# Designing a minibinder against a bacterial glycosyltransferase

The target was a bacterial glycosyltransferase family 1 protein, or possibly one domain of it.

Target sequence: MQKRIIDIDYQDTLDGPKGKLLADFMAATLKHGHDVRIASFGMVPRREKLIEIYGSFMASVLVVSKNTLIEGYAQTGAMMHDILVDDNPVVREDEAGFKDFCNRWVHPESATLIEELQDIARTELGFEWKPQVLEC

Starting minibinder: QLKAKTFEDAVEIVFEMLKSLLKEYPDNIVYALSKSEKGKKLLKGMLKYMGRKFIKRNFPEVSKEESDKVVDEAIKKAEPEVLEKIKKVQEANQ

Here is the predicted structure of the unmutated complex.
């Protein structure tokens, strides 16, 4: 299984109402050998605070600037994201260029969020995700 | 303030913020993005993102639908500024 990268936005995504559910998914993803990044244009809490809020797995999560990702894209033409969780992606799914922007996108407020993340885990990450926090 | 003014006032506020942001955005990144249509689309996408975040942070009572309409119009208004910045950075690197 090739190592994958999951990008999670911070503002209105990880710091939003589904943040603990997303953190559970991030921890499971890391446990199964994939990389996880917090990708943001704005301020992200320091690592010590992230660990306090979300758990010790945050020590293994990279924090990257979306400006750095944009610069890398501009230099190489490679996609900005692989798998992205973001309420406000730079290129929306229904816009031209989306397939060059990321491979898979999930809205953190989707009514089917758990099912979508479970599908990603099974079909793209090679594991079955059973969330510790279920949503009704 | 959006609720105290018209749609046109909101567009102007966002446009001025985007113009300021574009002025401060690193010339080297603008130059690198300007070399392809994919890069130019990403640059405009970044401006849309910043506009939406600006409204959400400063005017959280505005609906997502209204925010999208304001941002889209502000981006149209900013297109000449984007094109001018691209021209300047390309000329500076020729």
């Amino acid at each position: 299984m090739q190592k994958r990268i999951i990008d999670i936005d911070y503002q209105d995504t990880l710091d939003g109402p589904k943040g603990k559910l997303l953190a559970d998914f991030m921890a499971a993803t890391l446990k199964h050998g994939h990389d996880v990044r917090i990708a943001s244009f704005g301020m992200v809490p320091r690592r010590e605070k992230l660990i306090e809020i979300y758990g010790s797995f945050m020590a293994s999560v990279l924090v990257v600037s979306k400006n750095t990702l944009i610069e890398g894209y501009a230099q190489t033409g490679a996609m900005m994201h692989d798998i992205l969780v973001d309420d406000n992606p730079v290129v929306r799914e229904d816009e031209a260029g989306f397939k060059d922007f990321c491979n898979r996108w999930v809205h953190p407020e989707s009514a089917t969020l758990i099912e979508e993340l479970q599908d990603i885990a099974r079909t793209e990450l090679g594991f079955e995700w059973k969330p510790q926090v279920l949503e009704c | 303030q959006l609720k105290a003014k018209t749609f046109e006032d909101a567009v102007e506020i966002v446009f001025e913020m985007l113009k300021s942001l574009l002025k401060e955005y690193p010339d080297n990144i603008v130059y690198a993005l300007s070399k392809s249509e994919k890069g130019k689309k990403l640059l405009k996408g970044m401006l849309k993102y910043m506009g939406r975040k600006f409204i959400k942070r400063n005017f959280p009572e505005v609906s997502k639908e209204e925010s999208d309409k304001v941002v889209d119009e502000a981006i149209k208004k900013a297109e000449p500024e984007v094109l001018e910045k691209i021209k300047k950075v390309q000329e500076a690197n020729q």

All structures and outcomes described here were computational predictions, untested by experiment.

## Binder helices 2 and 3 across the target surface

The first mutant, G45S, was predicted to bind far more tightly than the starting design. Gly45, in binder helix 3, had only grazed target Val90, whereas serine packed against target Val91 and hydrogen-bonded to Glu95. Its small polar side chain probably filled unused space, outweighing the salt bridges that binder Lys53 lost to target Asp12 and Asp87. This mutant became the working design.

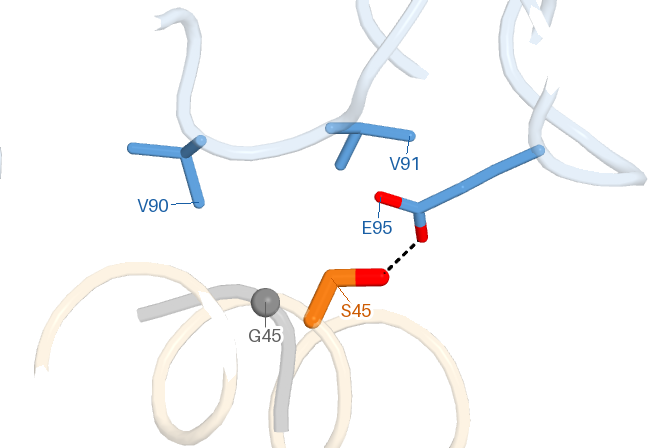
G45S near target Val90, Val91 and Glu95, with the old side chain gray, the new one orange and the target's residues blue. Throughout, dashed lines are the polar contacts of just the one model drawn; the text follows the consensus of the predictions, so the two can differ.

K56D left predicted binding about the same and was not kept. Lys56, farther along binder helix 3, had formed salt bridges with target Asp12 and Asp87, while aspartate merely brushed target Asn88. Binder Lys53 regained its bridge to target Asp12, perhaps compensating.

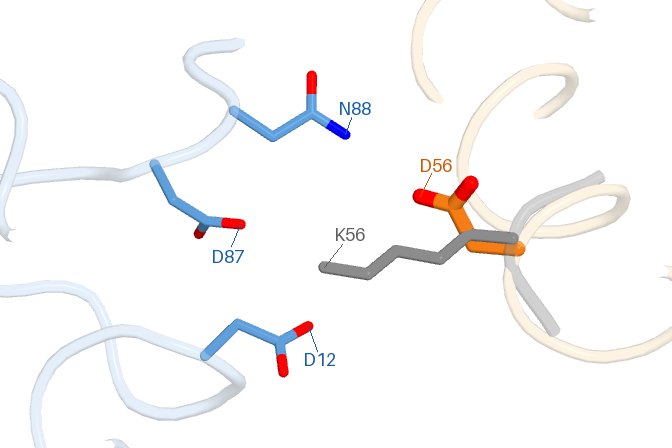
K56D with target Asp12, Asp87 and Asn88.

In binder helix 2, L33Q was expected to hurt badly and was discarded. Leucine had packed on target Ile70 and Ala74, but glutamine kept only Ala74, and hydrogen bonds from binder Tyr25 and Ser45 disappeared. A polar amide probably suited this hydrophobic patch poorly.

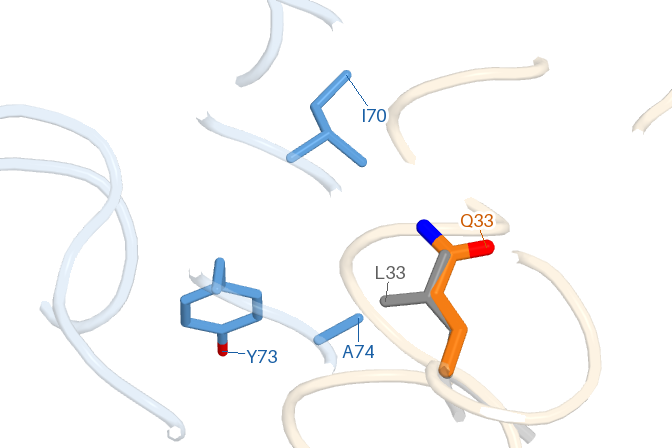
L33Q beside target Ile70, Tyr73 and Ala74.

K53M made no appreciable difference to predicted binding. In the working design, binder Lys53 only skimmed target Asn88, and methionine did the same. The lysine stayed.

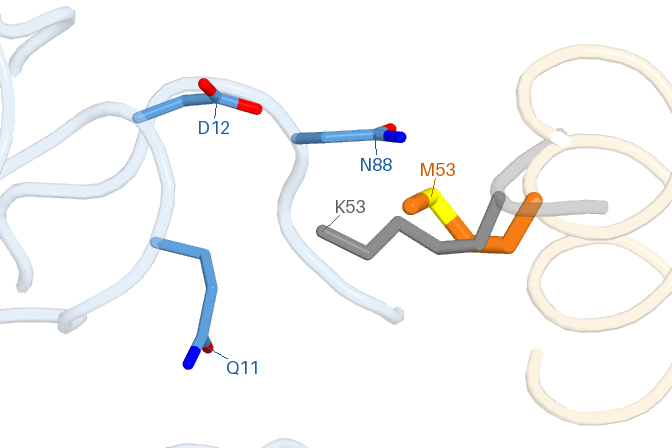
K53M with target Gln11, Asp12 and Asn88.

The shorter, branched substitution K53V was likewise predicted to be neutral and was not adopted. Valine also had only marginal contact with target Asn88, suggesting that neither charge nor length mattered much here.

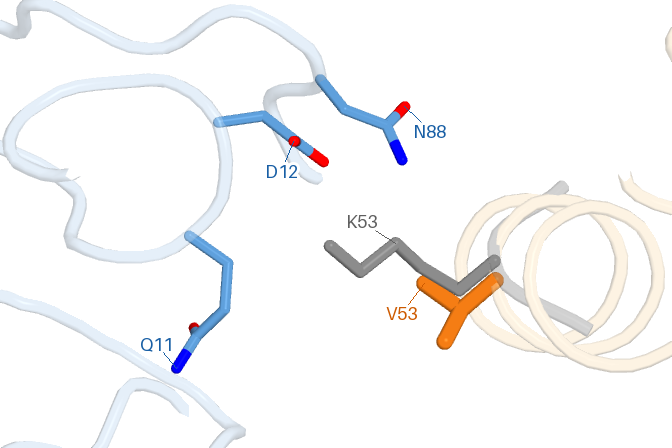
K53V near target Gln11, Asp12 and Asn88.

## Binder positions 38 to 45

The L42I mutant was predicted to bind far more weakly, so leucine remained. Binder Leu42 had rested on target Ile70 and Tyr73, while isoleucine retained only Tyr73, and binder Ser45 lost its hold on target Val91 and Glu95. Isoleucine branches closer to the backbone, which may have changed how helix 3 sat despite the equal volume.

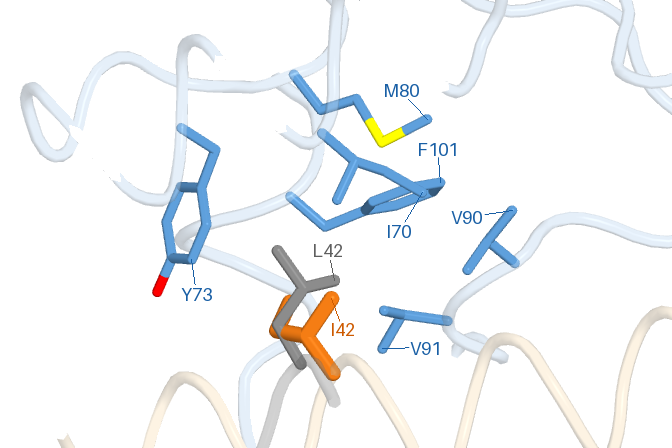
L42I among target Ile70, Tyr73, Met80, Val90, Val91 and Phe101.

S45K was expected to hurt severely and was rejected. Lysine kept serine's packing on target Val91, replaced the hydrogen bond to Glu95 with a salt bridge and reached the backbone of Ala96. Binder Met46, however, came off target Ile70. The long side chain may have disturbed neighboring packing at a site better suited to a small residue.

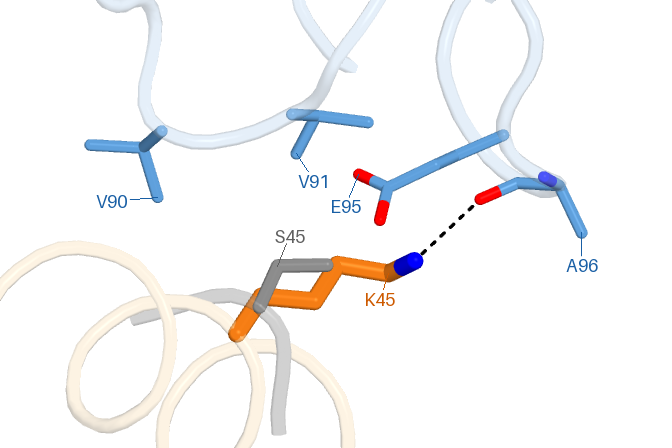
S45K with target Val90, Val91, Glu95 and Ala96.

With K41L, the binder was predicted to bind more tightly. Its Lys41 had made no stable contact in the working design, but leucine packed on target Ala96, plausibly offering a better partner for that methyl group. Binder Tyr49 also gained target Pro89, although binder Leu42 left target Ile70. The mutation joined G45S in the working design.

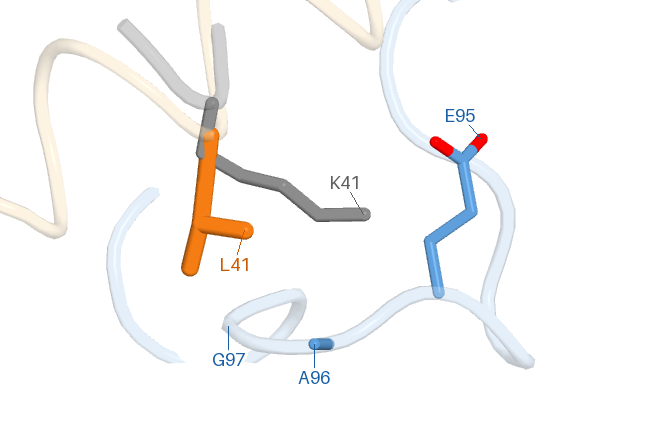
K41L beside target Glu95, Ala96 and Gly97.

Tried on this new background, L42I was expected to hurt and was dropped. Binder Leu42 now packed on target Tyr73, Met80 and Phe101, of which isoleucine held only Tyr73. New polar contacts from binder Asn28 and Lys48 to target Glu71 and Glu95, respectively, apparently could not replace the hydrophobic fit.

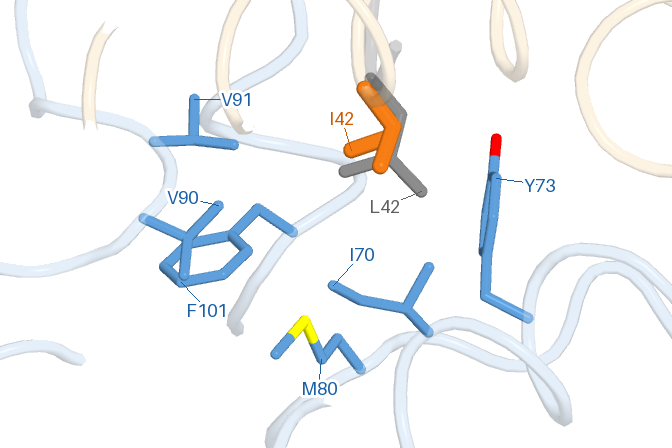
L42I on the K41L background, with target Tyr73, Met80 and Phe101.

The double mutant A10L and K38L was predicted to bind about as well as the working design, and neither mutation was kept. Position 10, in binder helix 1, had no steady target contact before or after. At binder position 38, leucine gave up lysine's salt bridge to target Asp100 but packed on both Asp100 and Phe101. That may have been an even trade, although the mutations were not tested separately.

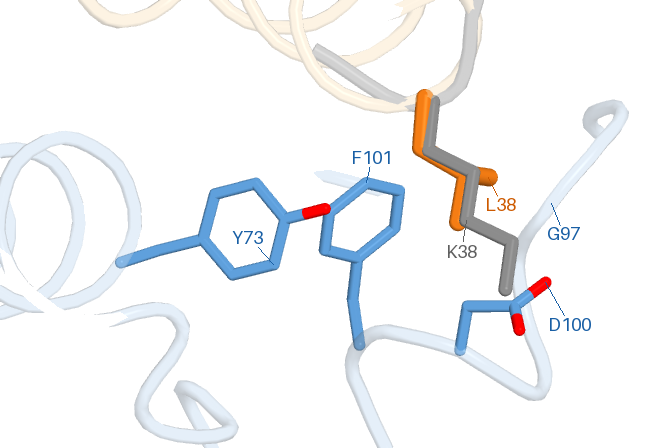
K38L with target Tyr73, Gly97, Asp100 and Phe101.

Weaker binding was predicted for K38W, which was set aside. Tryptophan packed on target Tyr73 and Asp100 but could not form lysine's salt bridge. Binder Leu42 lost target Phe101, Ser45 lost its hydrogen bond, and Met46 lost target Ile70. Since the mutant containing Leu38 had tolerated losing the charge, bulk was the likelier problem.

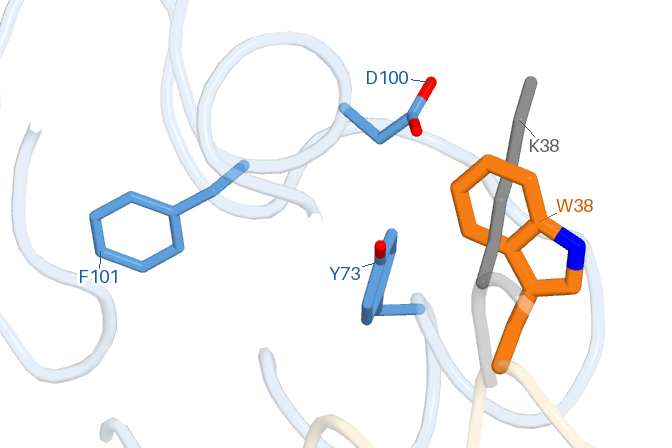
K38W beside target Tyr73, Asp100 and Phe101.

## The face around target Tyr73 and Ala74, and binder helix 4

Together, A32E and I75M were expected to help, and both entered the working design. In binder helix 2, Glu32 packed on target Ala74 as alanine had. In binder helix 4, neither Ile75 nor Met75 contacted the target steadily. The contacts did not explain the gain, and neither mutation could be credited alone.

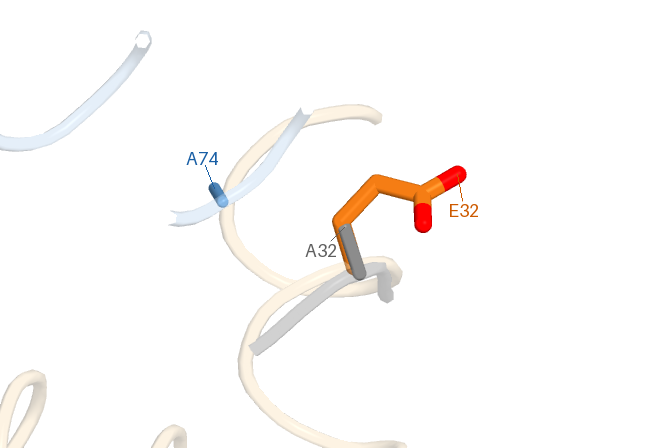
A32E next to target Ala74.

L42M was predicted to weaken binding and was not retained. Methionine preserved leucine's contacts with target Tyr73 and Met80 but exchanged Phe101 for Val91, while binder Tyr49 lost its hydrogen bond to target Lys66 and its packing on Pro89. Taken with the isoleucine mutants, this suggested that the site required leucine's shape as well as hydrophobicity.

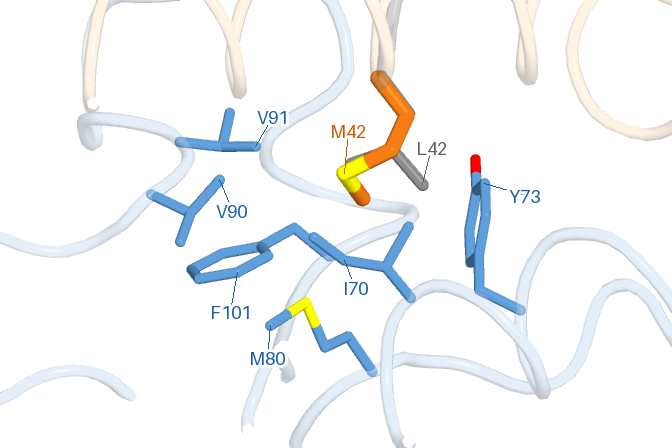
L42M among target Tyr73, Met80, Val91 and Phe101.

Though it added only a methyl group, G39A was expected to hurt greatly, and glycine stayed. Either residue at this position in binder helix 3 made only slight contact with target Tyr73. Yet binder Ile29, Leu33 and Leu41 lost target Gln75, Tyr73 and Ala96, respectively. The methyl may have shifted the binder's helices, though its own contacts did not show how.

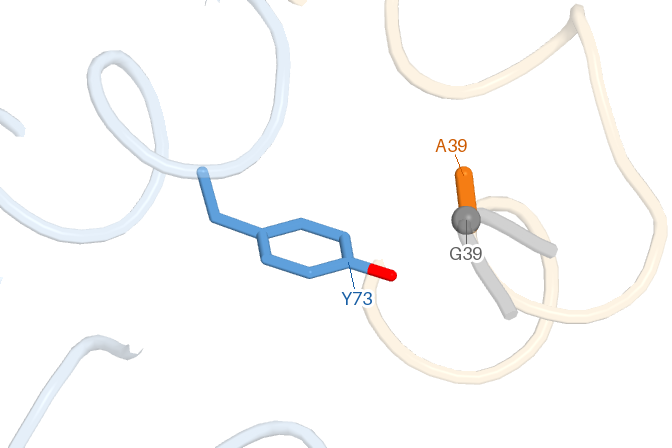
G39A beside target Tyr73.

For I29R, the prediction was much weaker binding, and the mutant was abandoned. Ile29, in binder helix 2, had packed across target Glu71, Ala74 and Gln75. Arginine lost that packing and hydrogen-bonded to target Asn67, forming no salt bridge with Glu71. Binder Leu33 also left target Tyr73, suggesting that the compact hydrophobic residue had helped seat the helix.

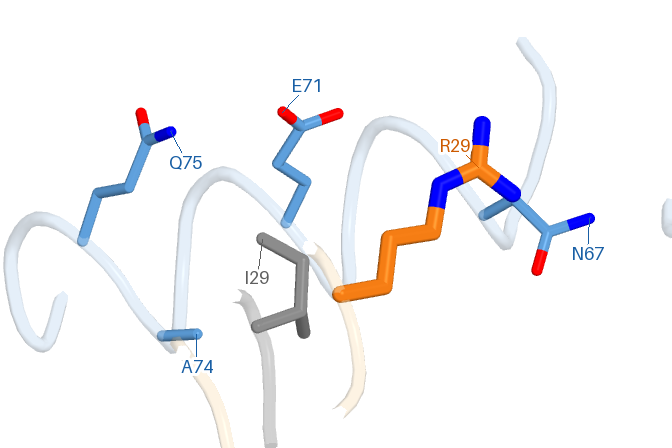
I29R with target Asn67, Glu71, Ala74 and Gln75.

The charge reversal K77E had essentially no predicted effect and was not carried forward. Neither lysine nor glutamate at this site in binder helix 4 made steady contact with the target, consistent with a tolerant position outside the interface.

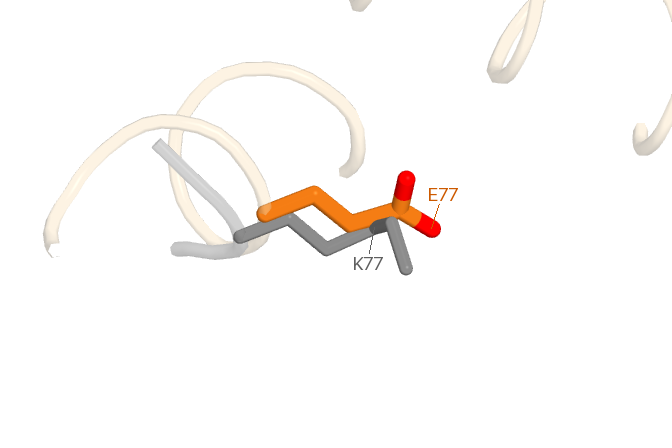
K77E, with no target residue close enough to be drawn.

## The target loop from Asn88 to Arg92

R52K was predicted to bind far more weakly and was rejected. Arg52, in binder helix 3, had hydrogen-bonded to target Asn88 and the Pro89 backbone and packed against Arg92 despite their like charges. Lysine kept only the unfavorable proximity of charges, and binder Asp68 lost its salt bridge to target Arg92. Arginine's flat guanidinium group, with its several hydrogen-bond donors, probably mattered more than its charge.

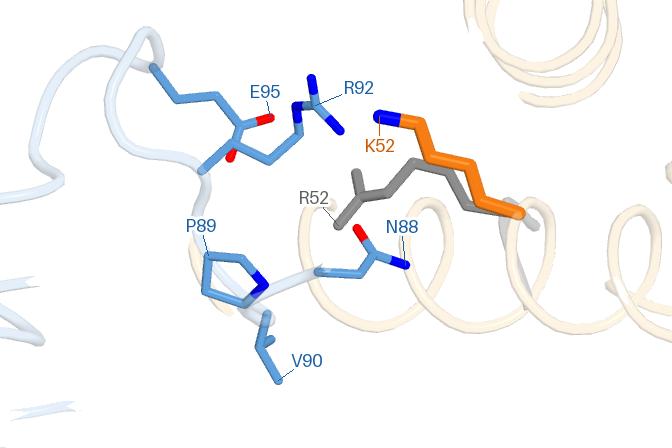
R52K with target Asn88, Pro89 and Arg92.

R52E was also expected to hurt badly, leaving the working design unchanged. Glutamate might have complemented target Arg92, but it formed no salt bridge, only grazed target Asn88 and lost arginine's hydrogen bonds. Removing the repulsion apparently could not make up for losing this grip on the loop.

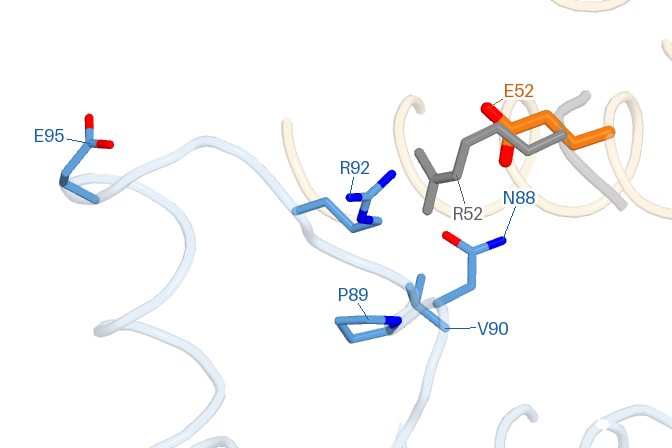
R52E near target Asn88, Pro89 and Arg92.

## What the target favored

The best design carried A32E, K41L, G45S and I75M. It had a confidently modelled interface and was predicted to bind far more tightly than the starting design.

Final sequence: QLKAKTFEDAVEIVFEMLKSLLKEYPDNIVYELSKSEKGKLLLKSMLKYMGRKFIKRNFPEVSKEESDKVVDEAMKKAEPEVLEKIKKVQEANQ

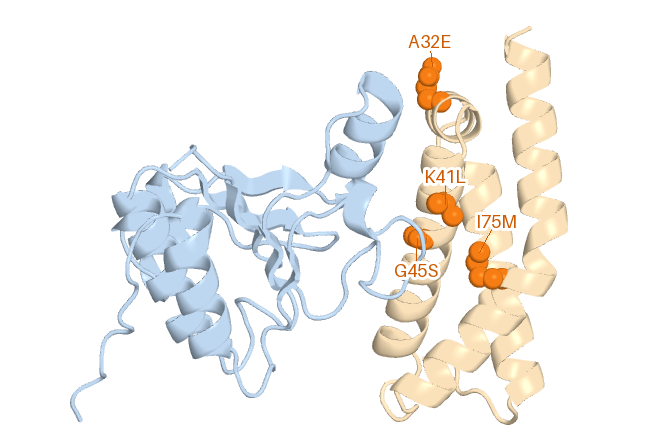
The whole final complex, with the target pale blue, the binder pale orange and the side chains that differ from the start as orange spheres.

The predictions favored closely fitted hydrophobic residues on binder helices 2 and 3: Ile29 and Leu33 around target Ala74, Leu41 on target Ala96, and Leu42 against target Tyr73, Met80 and Phe101. Binder Met46, Tyr49 and Met50 added packing around target Ile70 and Phe41, but were never varied.

At the target's loops, the predictions favored particular hydrogen-bond donors, namely a small serine at binder position 45 for target Glu95 and arginine at position 52 for target Asn88 and the Pro89 backbone. Binder positions 53, 56 and 77 tolerated the changes tried, while Glu32 and Met75 were supported only as a pair.

The predictions argued against polar replacements at binder positions 29 and 33, tryptophan at 38, even a methyl group at 39, differently shaped hydrophobic residues at 42, a long lysine at 45, and lysine or glutamate at 52. A new salt bridge or hydrogen bond was generally not favored when it came at the expense of neighboring hydrophobic packing.